# Designing a minibinder for a Flavobacteriaceae Rieske protein

The target is a Rieske domain-containing protein from Flavobacteriaceae.

Target sequence: MKKILLGILILILAGSCKKDDAIQAGCVSVLLPNYSFDTGNAINLNLPQYSGLQFSGNSLYVSGYSVMGFYLYNSGGSFVAFEASDPAHAPSSCSRMTLSGIELTCQCDDGNKYELLTGQQTAGATGHCLKAYRVEQNGSIIRVYN

Starting binder: DLELVMEIMKNIRETIASLQKVRKEVLAGPDGPEAREALELLDRAIAAAQRSYLAAYQVKQALQQ

Folding the sequences together gives this model.
């Protein structure tokens, strides 16, 4: 009964989505360059390579923007975009992170891991978080920019 | 207890990853009404787990203040 009540309570509290951006903004401490970019109309959910993003929990690596590209993630009714370069150090040949489940892992053998829901570090040195980018949706177009 | 909340958050991340794996396996299999129903249920389960994770994260932040 207590475990069921805790599960129900957590679900009810999750309804305050209007402040999710503030959580990520409080964690920006990065060594990454701050490049301007705008995907414009390039990410269109009607195209086969992007159509999977319509489903909660799906993600896609998008190259050609930002420092080392970004991961675009469907977080249950909205999208978040996080830089693929490990924020804990300067970009390098090993610092483009790889995705498993919802966790990004740095390839530099430093033990750094992050998760795509909040951008928080889940393993390695404390105090870092993923670099977040702005996301807007208009119909089938997902616009990511910085 | 902060350590317990962090363990709960880890378990939810593992649950989301497992649900995504099952969803990927359903997509790789035969298309049909049974597969489409399973995908709809998996999508709802993943979204609920995502909301639970965000709520647990807010609890963690409150305990750190």
């Amino acid at each position: 009964m207590k475990k069921i009540l805790l599960g129900i309570l957590i679900l009810i509290l999750a309804g305050s989505c209007k402040k999710d951006d503030a959580i990520q903004a409080g964690c920006v401490s990065v060594l990454l360059p701050n490049y301007s970019f705008d995907t414009g109309n390039a990410i269109n959910l009607n195209l086969p390579q992007y159509s999977g993003l319509q489903f909660s929990g799906n993600s896609l690596y998008v190259s050609g923007y930002s420092v080392m590209g970004f991961y675009l993630y469907n977080s249950g009714g909205s999208f978040v975009a996080f830089e693929a370069s490990d924020p804990a150090h300067a970009p390098s040949s090993c610092s483009r992170m790889t995705l498993s489940g919802i966790e990004l892992t740095c390839q530099c053998d430093d033990g750094n891991k992050y998760e795509l829901l909040t951008g928080q570090q889940t393993a390695g040195a404390t105090g870092h978080c993923l670099k977040a980018y702005r996301v807007e949706q208009n119909g089938s177009i997902i616009r990511v920019y910085n | 207890d902060l350590e317990l909340v962090m363990e709960i958050m880890k378990n939810i991340r593992e649950t989301i990853a497992s649900l995504q794996k099952v969803r990927k396996e359903v997509l790789a299999g035969p298309d049909g009404p049974e597969a489409r129903e399973a995908l709809e249920l998996l999508d709802r389960a993943i979204a609920a787990a995502q909301r639970s994770y965000l709520a647990a994260y807010q609890v963690k932040q409150a305990l750190q203040q």

All structures and binding outcomes here are computer predictions, and none comes from a laboratory measurement.

## 1. p.Ala47Lys

Binder Ala47, on the second helix, only grazes target Ser56. Does p.Ala47Lys make the binder stick better?

Yes, predicted binding improves greatly. Lys47 rests against Ser56, its long, flexible chain probably reaching a surface that alanine cannot. This mutant becomes the best design so far.

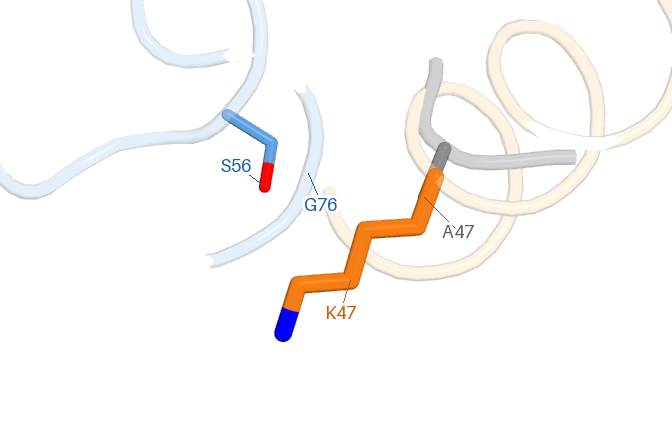
The p.Ala47Lys change near target Ser56 and Gly76, with the old side chain gray, the new one orange and target residues blue. Dashes in these pictures mark polar contacts in a single prediction; the text counts only contacts that most of the models share.

## 2. p.Gly32Ser and p.Tyr57Phe

Binder Gly32, in a loop, makes no lasting target contact, while Tyr57, on the second helix, lies against target Thr118 and Gln120 and hydrogen-bonds to the latter. How do p.Gly32Ser and p.Tyr57Phe affect the bound state?

Its predicted stability is about the same, and neither change is kept. Ser32 stays clear of the target. Phe57 retains the packing without the hydrogen bond, suggesting that the hydroxyl is dispensable.

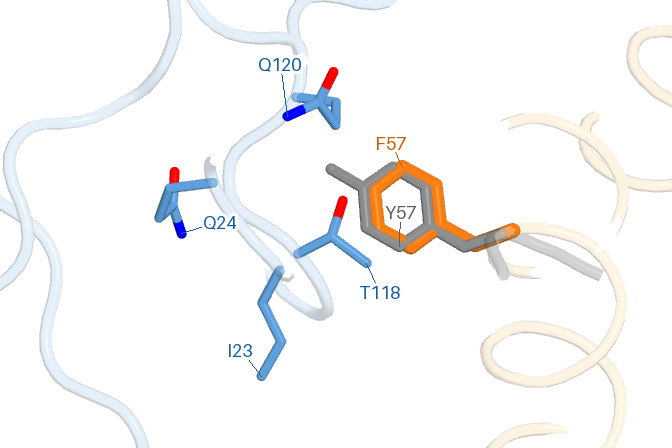
The p.Tyr57Phe change near target Thr118 and Gln120.

## 3. p.Lys24Asn

Binder Lys24, on the first helix, has no steady partner on the target. What does p.Lys24Asn do to the interaction?

Nothing notable: the modelled interaction holds. Asn24 finds no partner either, which probably explains the indifference. Lys24 stays.

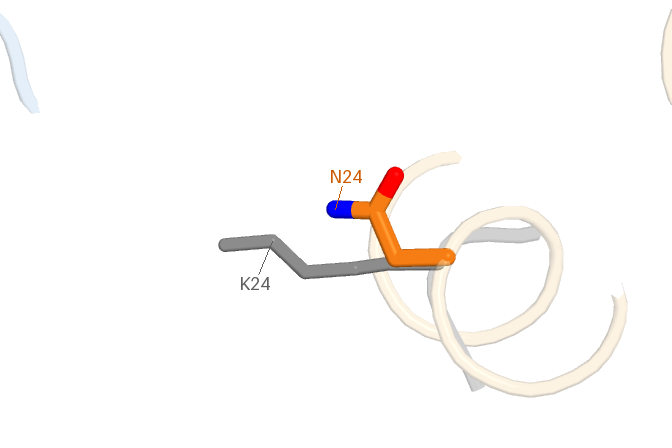
The p.Lys24Asn change, with no target residue close enough to draw.

## 4. p.Lys47His

Binder Lys47 leans on target Ser56. Does p.Lys47His improve binding?

No, predicted binding worsens, so lysine remains. His47 touches target Gly76 instead and hydrogen-bonds to its backbone. Despite that bond, a short, rigid ring may suit these loops less well than a flexible chain.

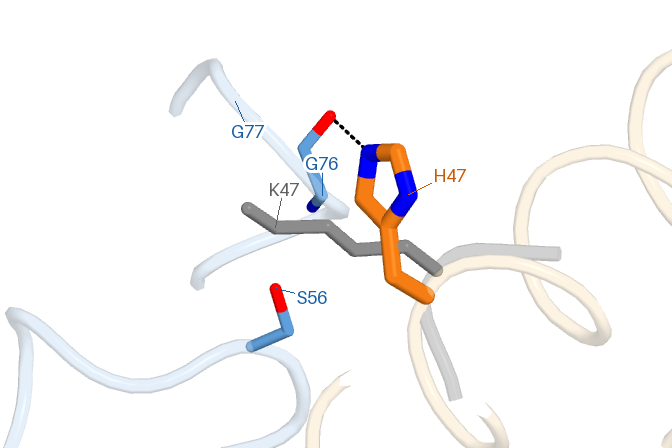
The p.Lys47His change near target Ser56, Gly76 and Gly77.

## 5. p.Arg23Lys

Binder Arg23, on the first helix, hydrogen-bonds to target Asn58 and the backbone of Ser56. What is the impact of p.Arg23Lys on the bound state?

The modelled complex is destabilised, and the change is dropped. Lys23 keeps the charge and both hydrogen bonds, so the contacts do not explain the loss.

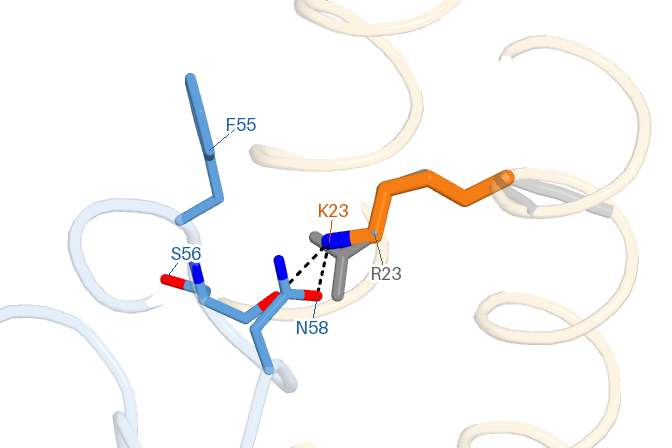
The p.Arg23Lys change near target Ser56 and Asn58, with the old binder overlaid on the new pose.

## 6. p.Ile16Phe

Binder Ile16, on the first helix, makes a hydrophobic contact with target Ile102. How does the interaction respond to p.Ile16Phe?

It is predicted to loosen greatly, so Ile16 stays. Phe16 touches target Gly57, Tyr73, Ile102 and Leu117, and binder Gln50 gains a hydrogen bond to target Ser56. However, binder Arg13 loses its salt bridge to target Glu103, while binder Gln20 and Ile46 lose packing. The ring probably crowds its neighbours out of place.

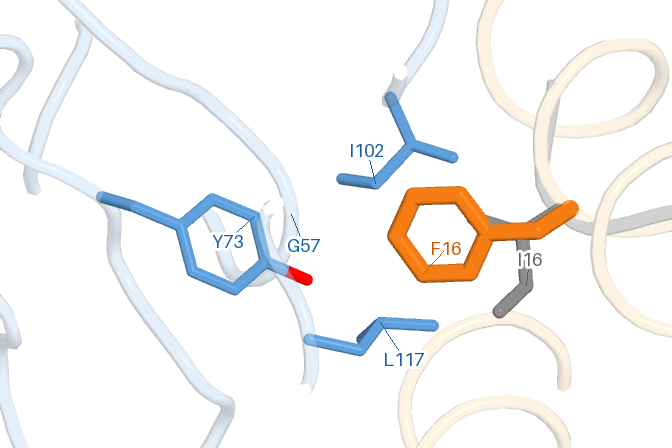
The p.Ile16Phe change near target Gly57, Tyr73, Ile102 and Leu117, with the old binder overlaid on the new pose.

## 7. p.Leu54Val and p.Gln65Glu

Binder Leu54, on the second helix, brushes target Leu117 and Thr118, while the terminal Gln65 has no steady contact. Do p.Leu54Val and p.Gln65Glu strengthen binding?

No, computed binding is weaker, and both are discarded. Val54 meets target Ile23, and Glu65 remains free. Valine's poorer fit to a helix could matter, but the two effects cannot be separated.

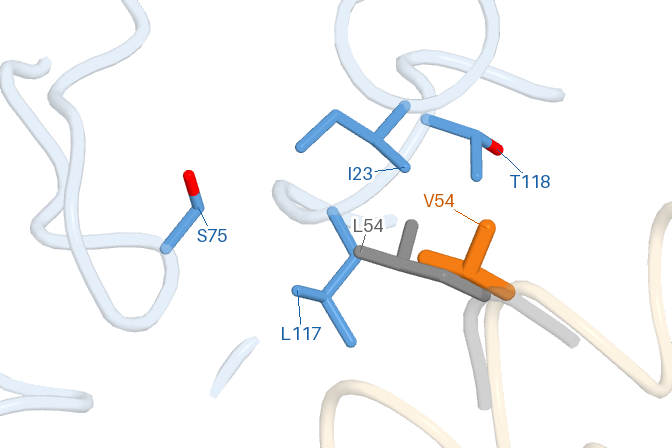
The p.Leu54Val change near target Ile23, Leu117 and Thr118.

## 8. p.Gln20Lys and p.Tyr53Leu

Binder Gln20, on the first helix, sits against target Gly57 and hydrogen-bonds to its backbone. Binder Tyr53, on the second, covers target Glu115 and Leu117 and hydrogen-bonds to Glu115. What becomes of the bound state with p.Gln20Lys and p.Tyr53Leu?

It is predicted to be severely destabilised, and neither is kept. The mutant cannot be placed reliably on the target. Leucine lacks tyrosine's hydroxyl and lysine brings in a charge, so either could be responsible.

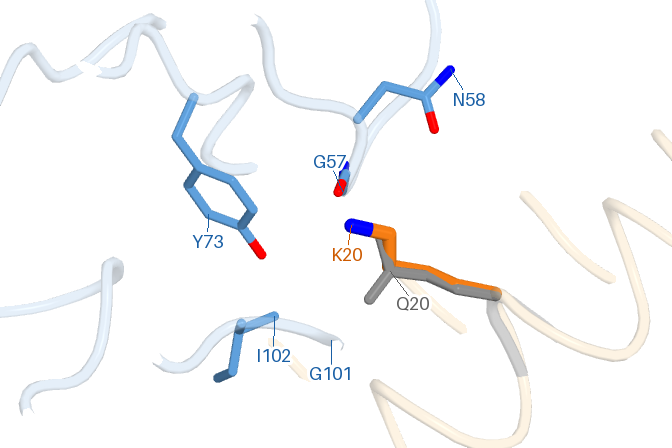
The p.Gln20Lys change near target Gly57, Tyr73 and Gly101, with the mutant overlaid on the earlier design's pose.

## 9. p.Gln20His and p.Gln65Gly

Binder Gln20 bonds to the backbone of target Gly57, whereas binder Gln65 lies outside the interface. What do p.Gln20His and p.Gln65Gly do to the interaction?

The computed interaction loosens sharply, and both are set aside. No trustworthy binding pose emerges. A ring at interface position 20 is the likelier cause, though it is not tested alone.

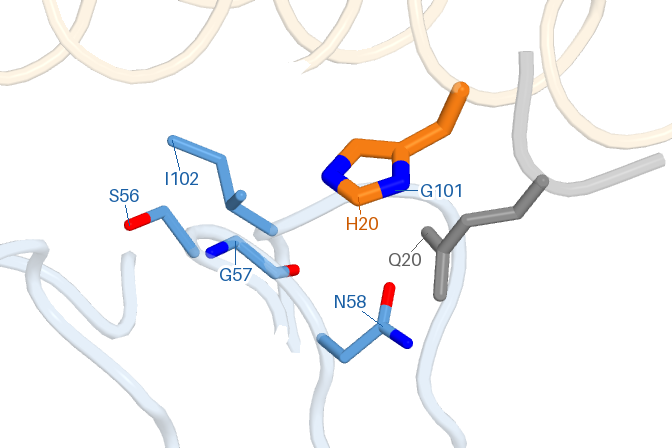
The p.Gln20His change near target Gly57, Asn58 and Gly101.

## 10. p.Arg23Lys and p.Leu54Ile

Binder Arg23 bonds to target Ser56 and Asn58, and binder Leu54 skims target Leu117 and Thr118. Do p.Arg23Lys and p.Leu54Ile help the binder stick?

No, predicted binding is much worse, and the pair is dropped. Lys23 now only brushes its target neighbours, and Ile54 makes the same faint contacts as leucine. The loss exceeds that with p.Arg23Lys alone, hinting that isoleucine adds a cost in this combination.

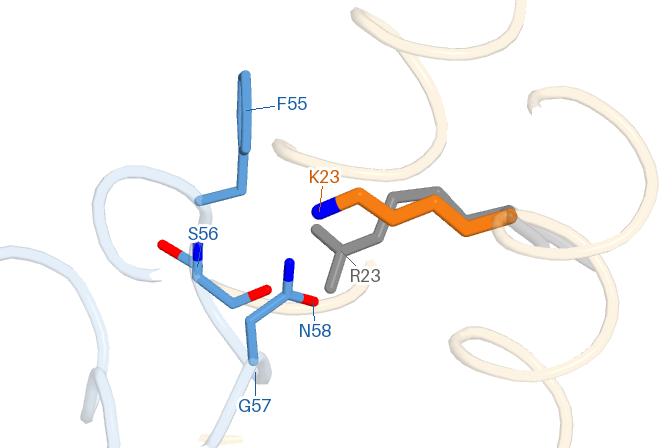
The p.Arg23Lys change near target Phe55, Ser56 and Asn58.

## 11. p.Arg13Lys

Binder Arg13, on the first helix, forms a salt bridge with target Glu103 and lies across Ile102, Glu115 and Thr122. How does the bound state fare with p.Arg13Lys?

It is strongly destabilised in the model, so Arg13 stays. Lys13 keeps the salt bridge and the Ile102 contact but loses Glu115 and Thr122. Charge alone seems insufficient without arginine's broad, flat tip.

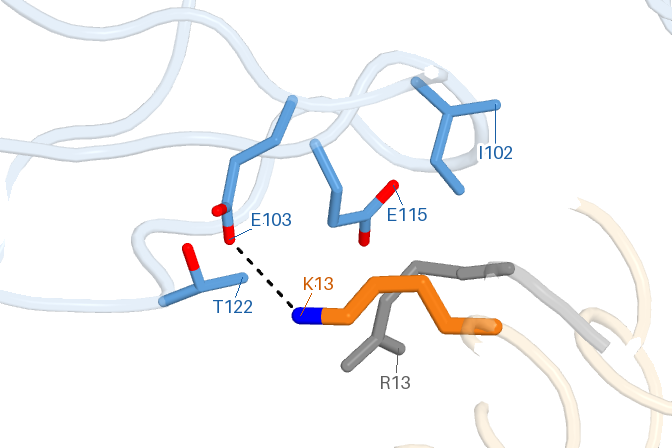
The p.Arg13Lys change near target Ile102, Glu103, Glu115 and Thr122.

## 12. p.Asp43Tyr and p.Lys47Arg

Binder Asp43, on the second helix, hydrogen-bonds to both the side chain and backbone of target Ser56, which binder Lys47 also touches. What happens to the interaction with p.Asp43Tyr and p.Lys47Arg?

It is expected to loosen greatly, and neither change survives. The model finds no dependable pose. Losing aspartate's bonds or crowding the loop with larger residues could each explain this.

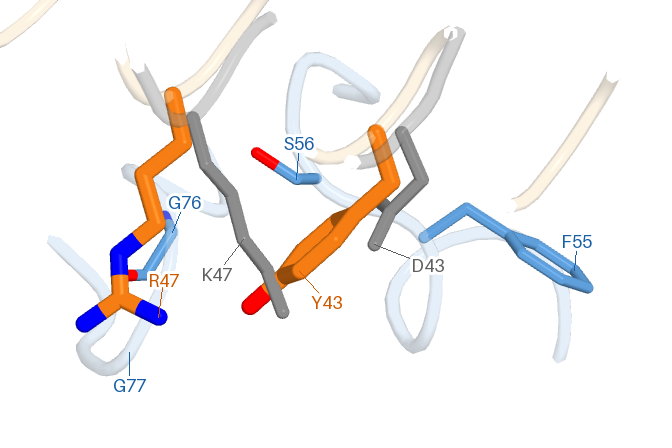
The p.Asp43Tyr and p.Lys47Arg changes near target Phe55, Ser56 and Gly76.

## 13. p.Ile46Val and p.Tyr57Trp

Binder Ile46, on the second helix, touches target Ser56, and binder Tyr57 meets target Thr118 and Gln120. Do p.Ile46Val and p.Tyr57Trp improve binding?

No, predicted binding stays roughly where it was, and neither is adopted. Val46 still reaches Ser56, and binder Lys47 picks up target Gly76. Trp57 loses the Gln120 hydrogen bond but extends to target Ala22 and Ile23, so this site apparently has room for a larger ring.

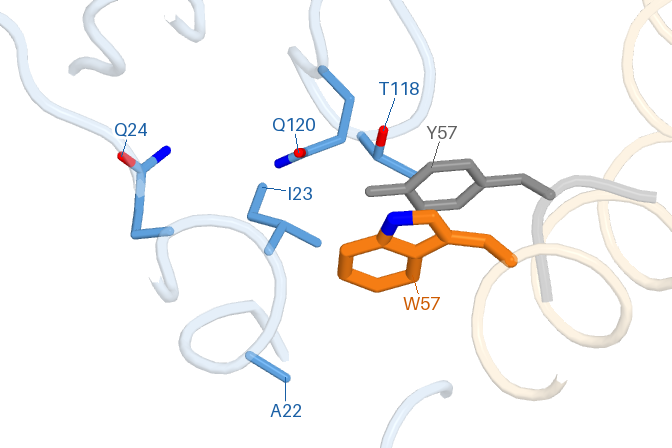
The p.Tyr57Trp change near target Ala22, Ile23, Thr118 and Gln120.

## 14. p.Thr15Glu and p.Arg23Gln

Binder Thr15, on the first helix, has no regular target contact, while Arg23 bonds to target Ser56 and Asn58. How do p.Thr15Glu and p.Arg23Gln affect the bound state?

The predicted complex is stabilised, making this mutant the best design so far. Glu15 stays off the target, and Gln23 keeps only the Ser56 backbone bond. Binder Gln20 trades its bond to target Gly57 for bonds to Tyr73 and the Gly101 backbone, and binder Arg13 adds packing against target Glu103. This rearrangement may explain the gain, but neither change can be credited alone.

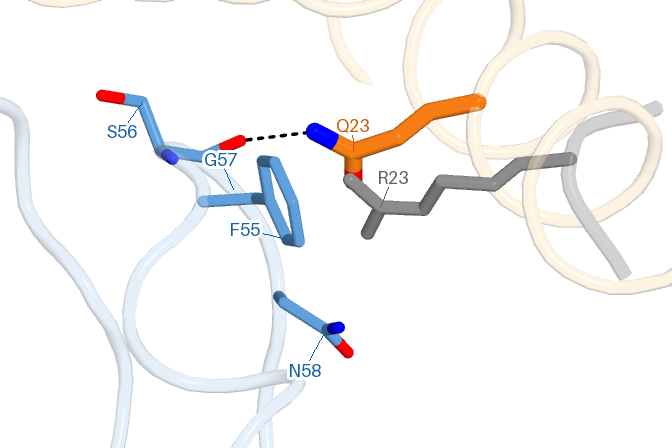
The p.Arg23Gln change near target Phe55, Ser56 and Asn58.

## 15. p.Leu27Tyr

Binder Leu27, on the first helix, rests on target Phe55. What does p.Leu27Tyr do to the interaction?

The modelled interaction loosens, so Leu27 stays. Tyr27 still meets Phe55, but binder Gln20 reverts to its earlier bond and binder Arg13 loses its added packing. The larger ring may nudge the helix out of position.

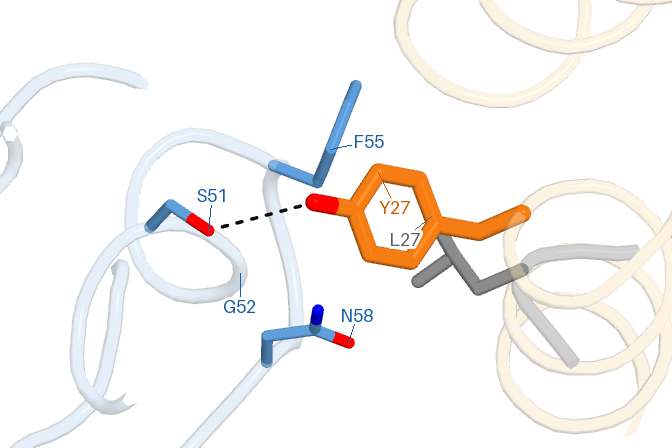
The p.Leu27Tyr change near target Phe55 and Asn58.

## 16. p.Gln23Ile and p.Lys47Phe

Binder Gln23 bonds to the backbone of target Ser56, and binder Lys47 now rests on target Gly76. Do p.Gln23Ile and p.Lys47Phe make the binder stick better?

No, predicted binding falls steeply, and both are discarded. Phe47 keeps the Gly76 contact, but Ile23 has no steady partner. Binder Arg51 gains a bond to the target Ser75 backbone, while binder Gln20 again reverts. Hydrophobic replacements may suit these polar loops poorly, though each one's share is unknown.

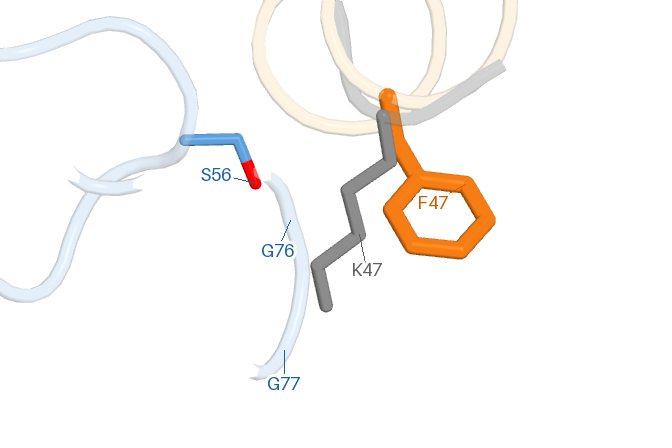
The p.Lys47Phe change near target Ser56, Gly76 and Gly77.

## 17. p.Gln20Thr and p.Tyr57Phe

Binder Gln20 touches target Gly57 and bonds to Tyr73 and Gly101, while binder Tyr57 lies on target Thr118 and Gln120. What is the impact of p.Gln20Thr and p.Tyr57Phe on the bound state?

Its computed stability is essentially unaltered, and neither is kept. Thr20 merely grazes target Gly57 and Asn58, but Phe57 adds target Ile23 and binder Gln23 gains target Phe55. Either this packing compensates, or Gln20's bonds matter less than they appear to.

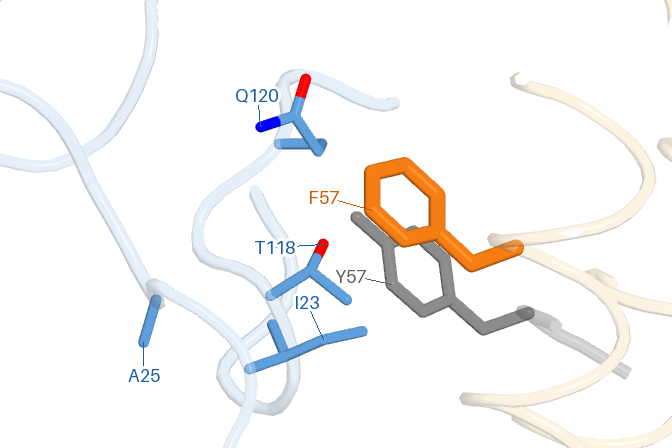
The p.Tyr57Phe change near target Ile23, Thr118 and Gln120.

## 18. p.Gln23Leu and p.Leu54Gln

Binder Gln23 bonds to the target Ser56 backbone, and binder Leu54 lightly touches target Leu117 and Thr118. How does the interaction respond to p.Gln23Leu and p.Leu54Gln?

It loosens in the prediction, and both are dropped. Leu23 contacts target Phe55, and Gln54 bonds to the Leu117 backbone. However, binder Gln20 reverts, and the Ser56 backbone loses its bonds to binder positions 23 and 43. Those losses may outweigh the gains.

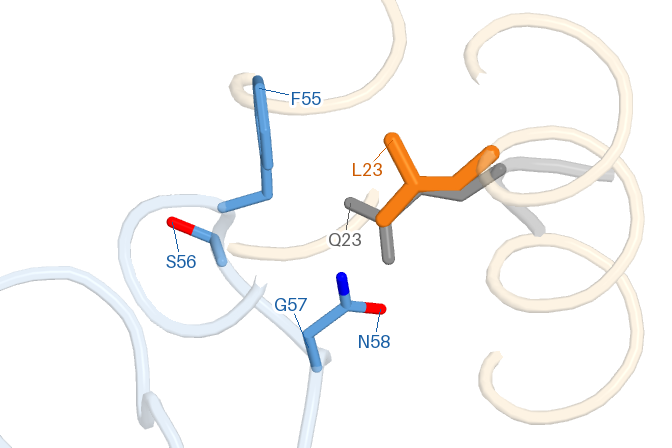
The p.Gln23Leu change near target Phe55, Ser56 and Asn58.

## 19. p.Arg13Tyr

Binder Arg13 pairs with target Glu103 and spans Ile102, Glu115 and Thr122. Does p.Arg13Tyr improve binding?

No, predicted binding is far weaker, so Arg13 stays. Tyr13 retains Ile102 but offers Glu103 only a hydrogen bond, and binder Ile16 loses its own Ile102 contact. This acidic patch seems to need both arginine's charge and its shape.

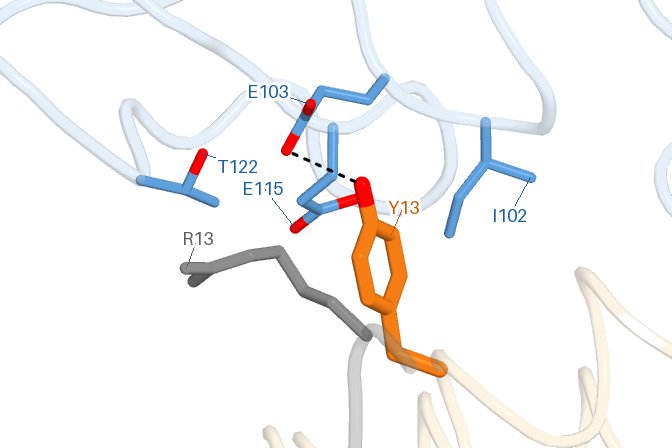
The p.Arg13Tyr change near target Ile102, Glu103, Glu115 and Thr122.

## What this target wants from a binder

The best design overall is mutant 14, carrying p.Thr15Glu, p.Arg23Gln and p.Ala47Lys. It is predicted to bind far better than the starting binder, with a confidently modelled interface.

Final binder: DLELVMEIMKNIREEIASLQKVQKEVLAGPDGPEAREALELLDRAIKAAQRSYLAAYQVKQALQQ

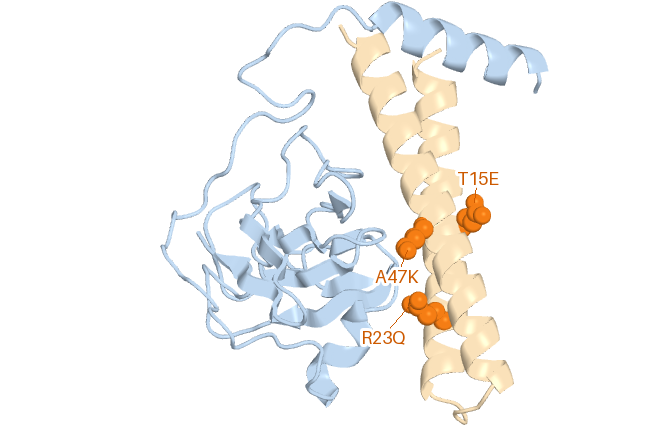
The final complex, with the target pale blue, the binder pale orange and side chains that differ from the start as orange spheres.

On the binder's first helix, the predictions favor Arg13 at target Glu103, and aliphatic Ile16 and Leu27 against target Ile102 and Phe55. They also favor neutral, polar side chains at 20 and 23, with Gln23 (introduced together with Glu15) bonding to the target Ser56 backbone.

On the second helix, flexible Lys47 beside target Ser56 and Gly76 gives the clearest predicted gain. Binder Asp43 bonds to target Ser56, Gln50 to target Tyr73, Asn74 and Gly76, and Tyr53 to target Glu115, though none of the three is changed alone. Binder position 57 accepts each aromatic ring tried, and position 46 appears to tolerate valine.

The predictions argue against lysine at binder positions 13 and 23 and against rings at 13, 16, 27 and 47. Less certainly, because other changes accompany them, they disfavor lysine or histidine at 20, hydrophobic residues at 23 and replacing Leu54. Extra contacts at one position tend not to pay when they disturb those nearby.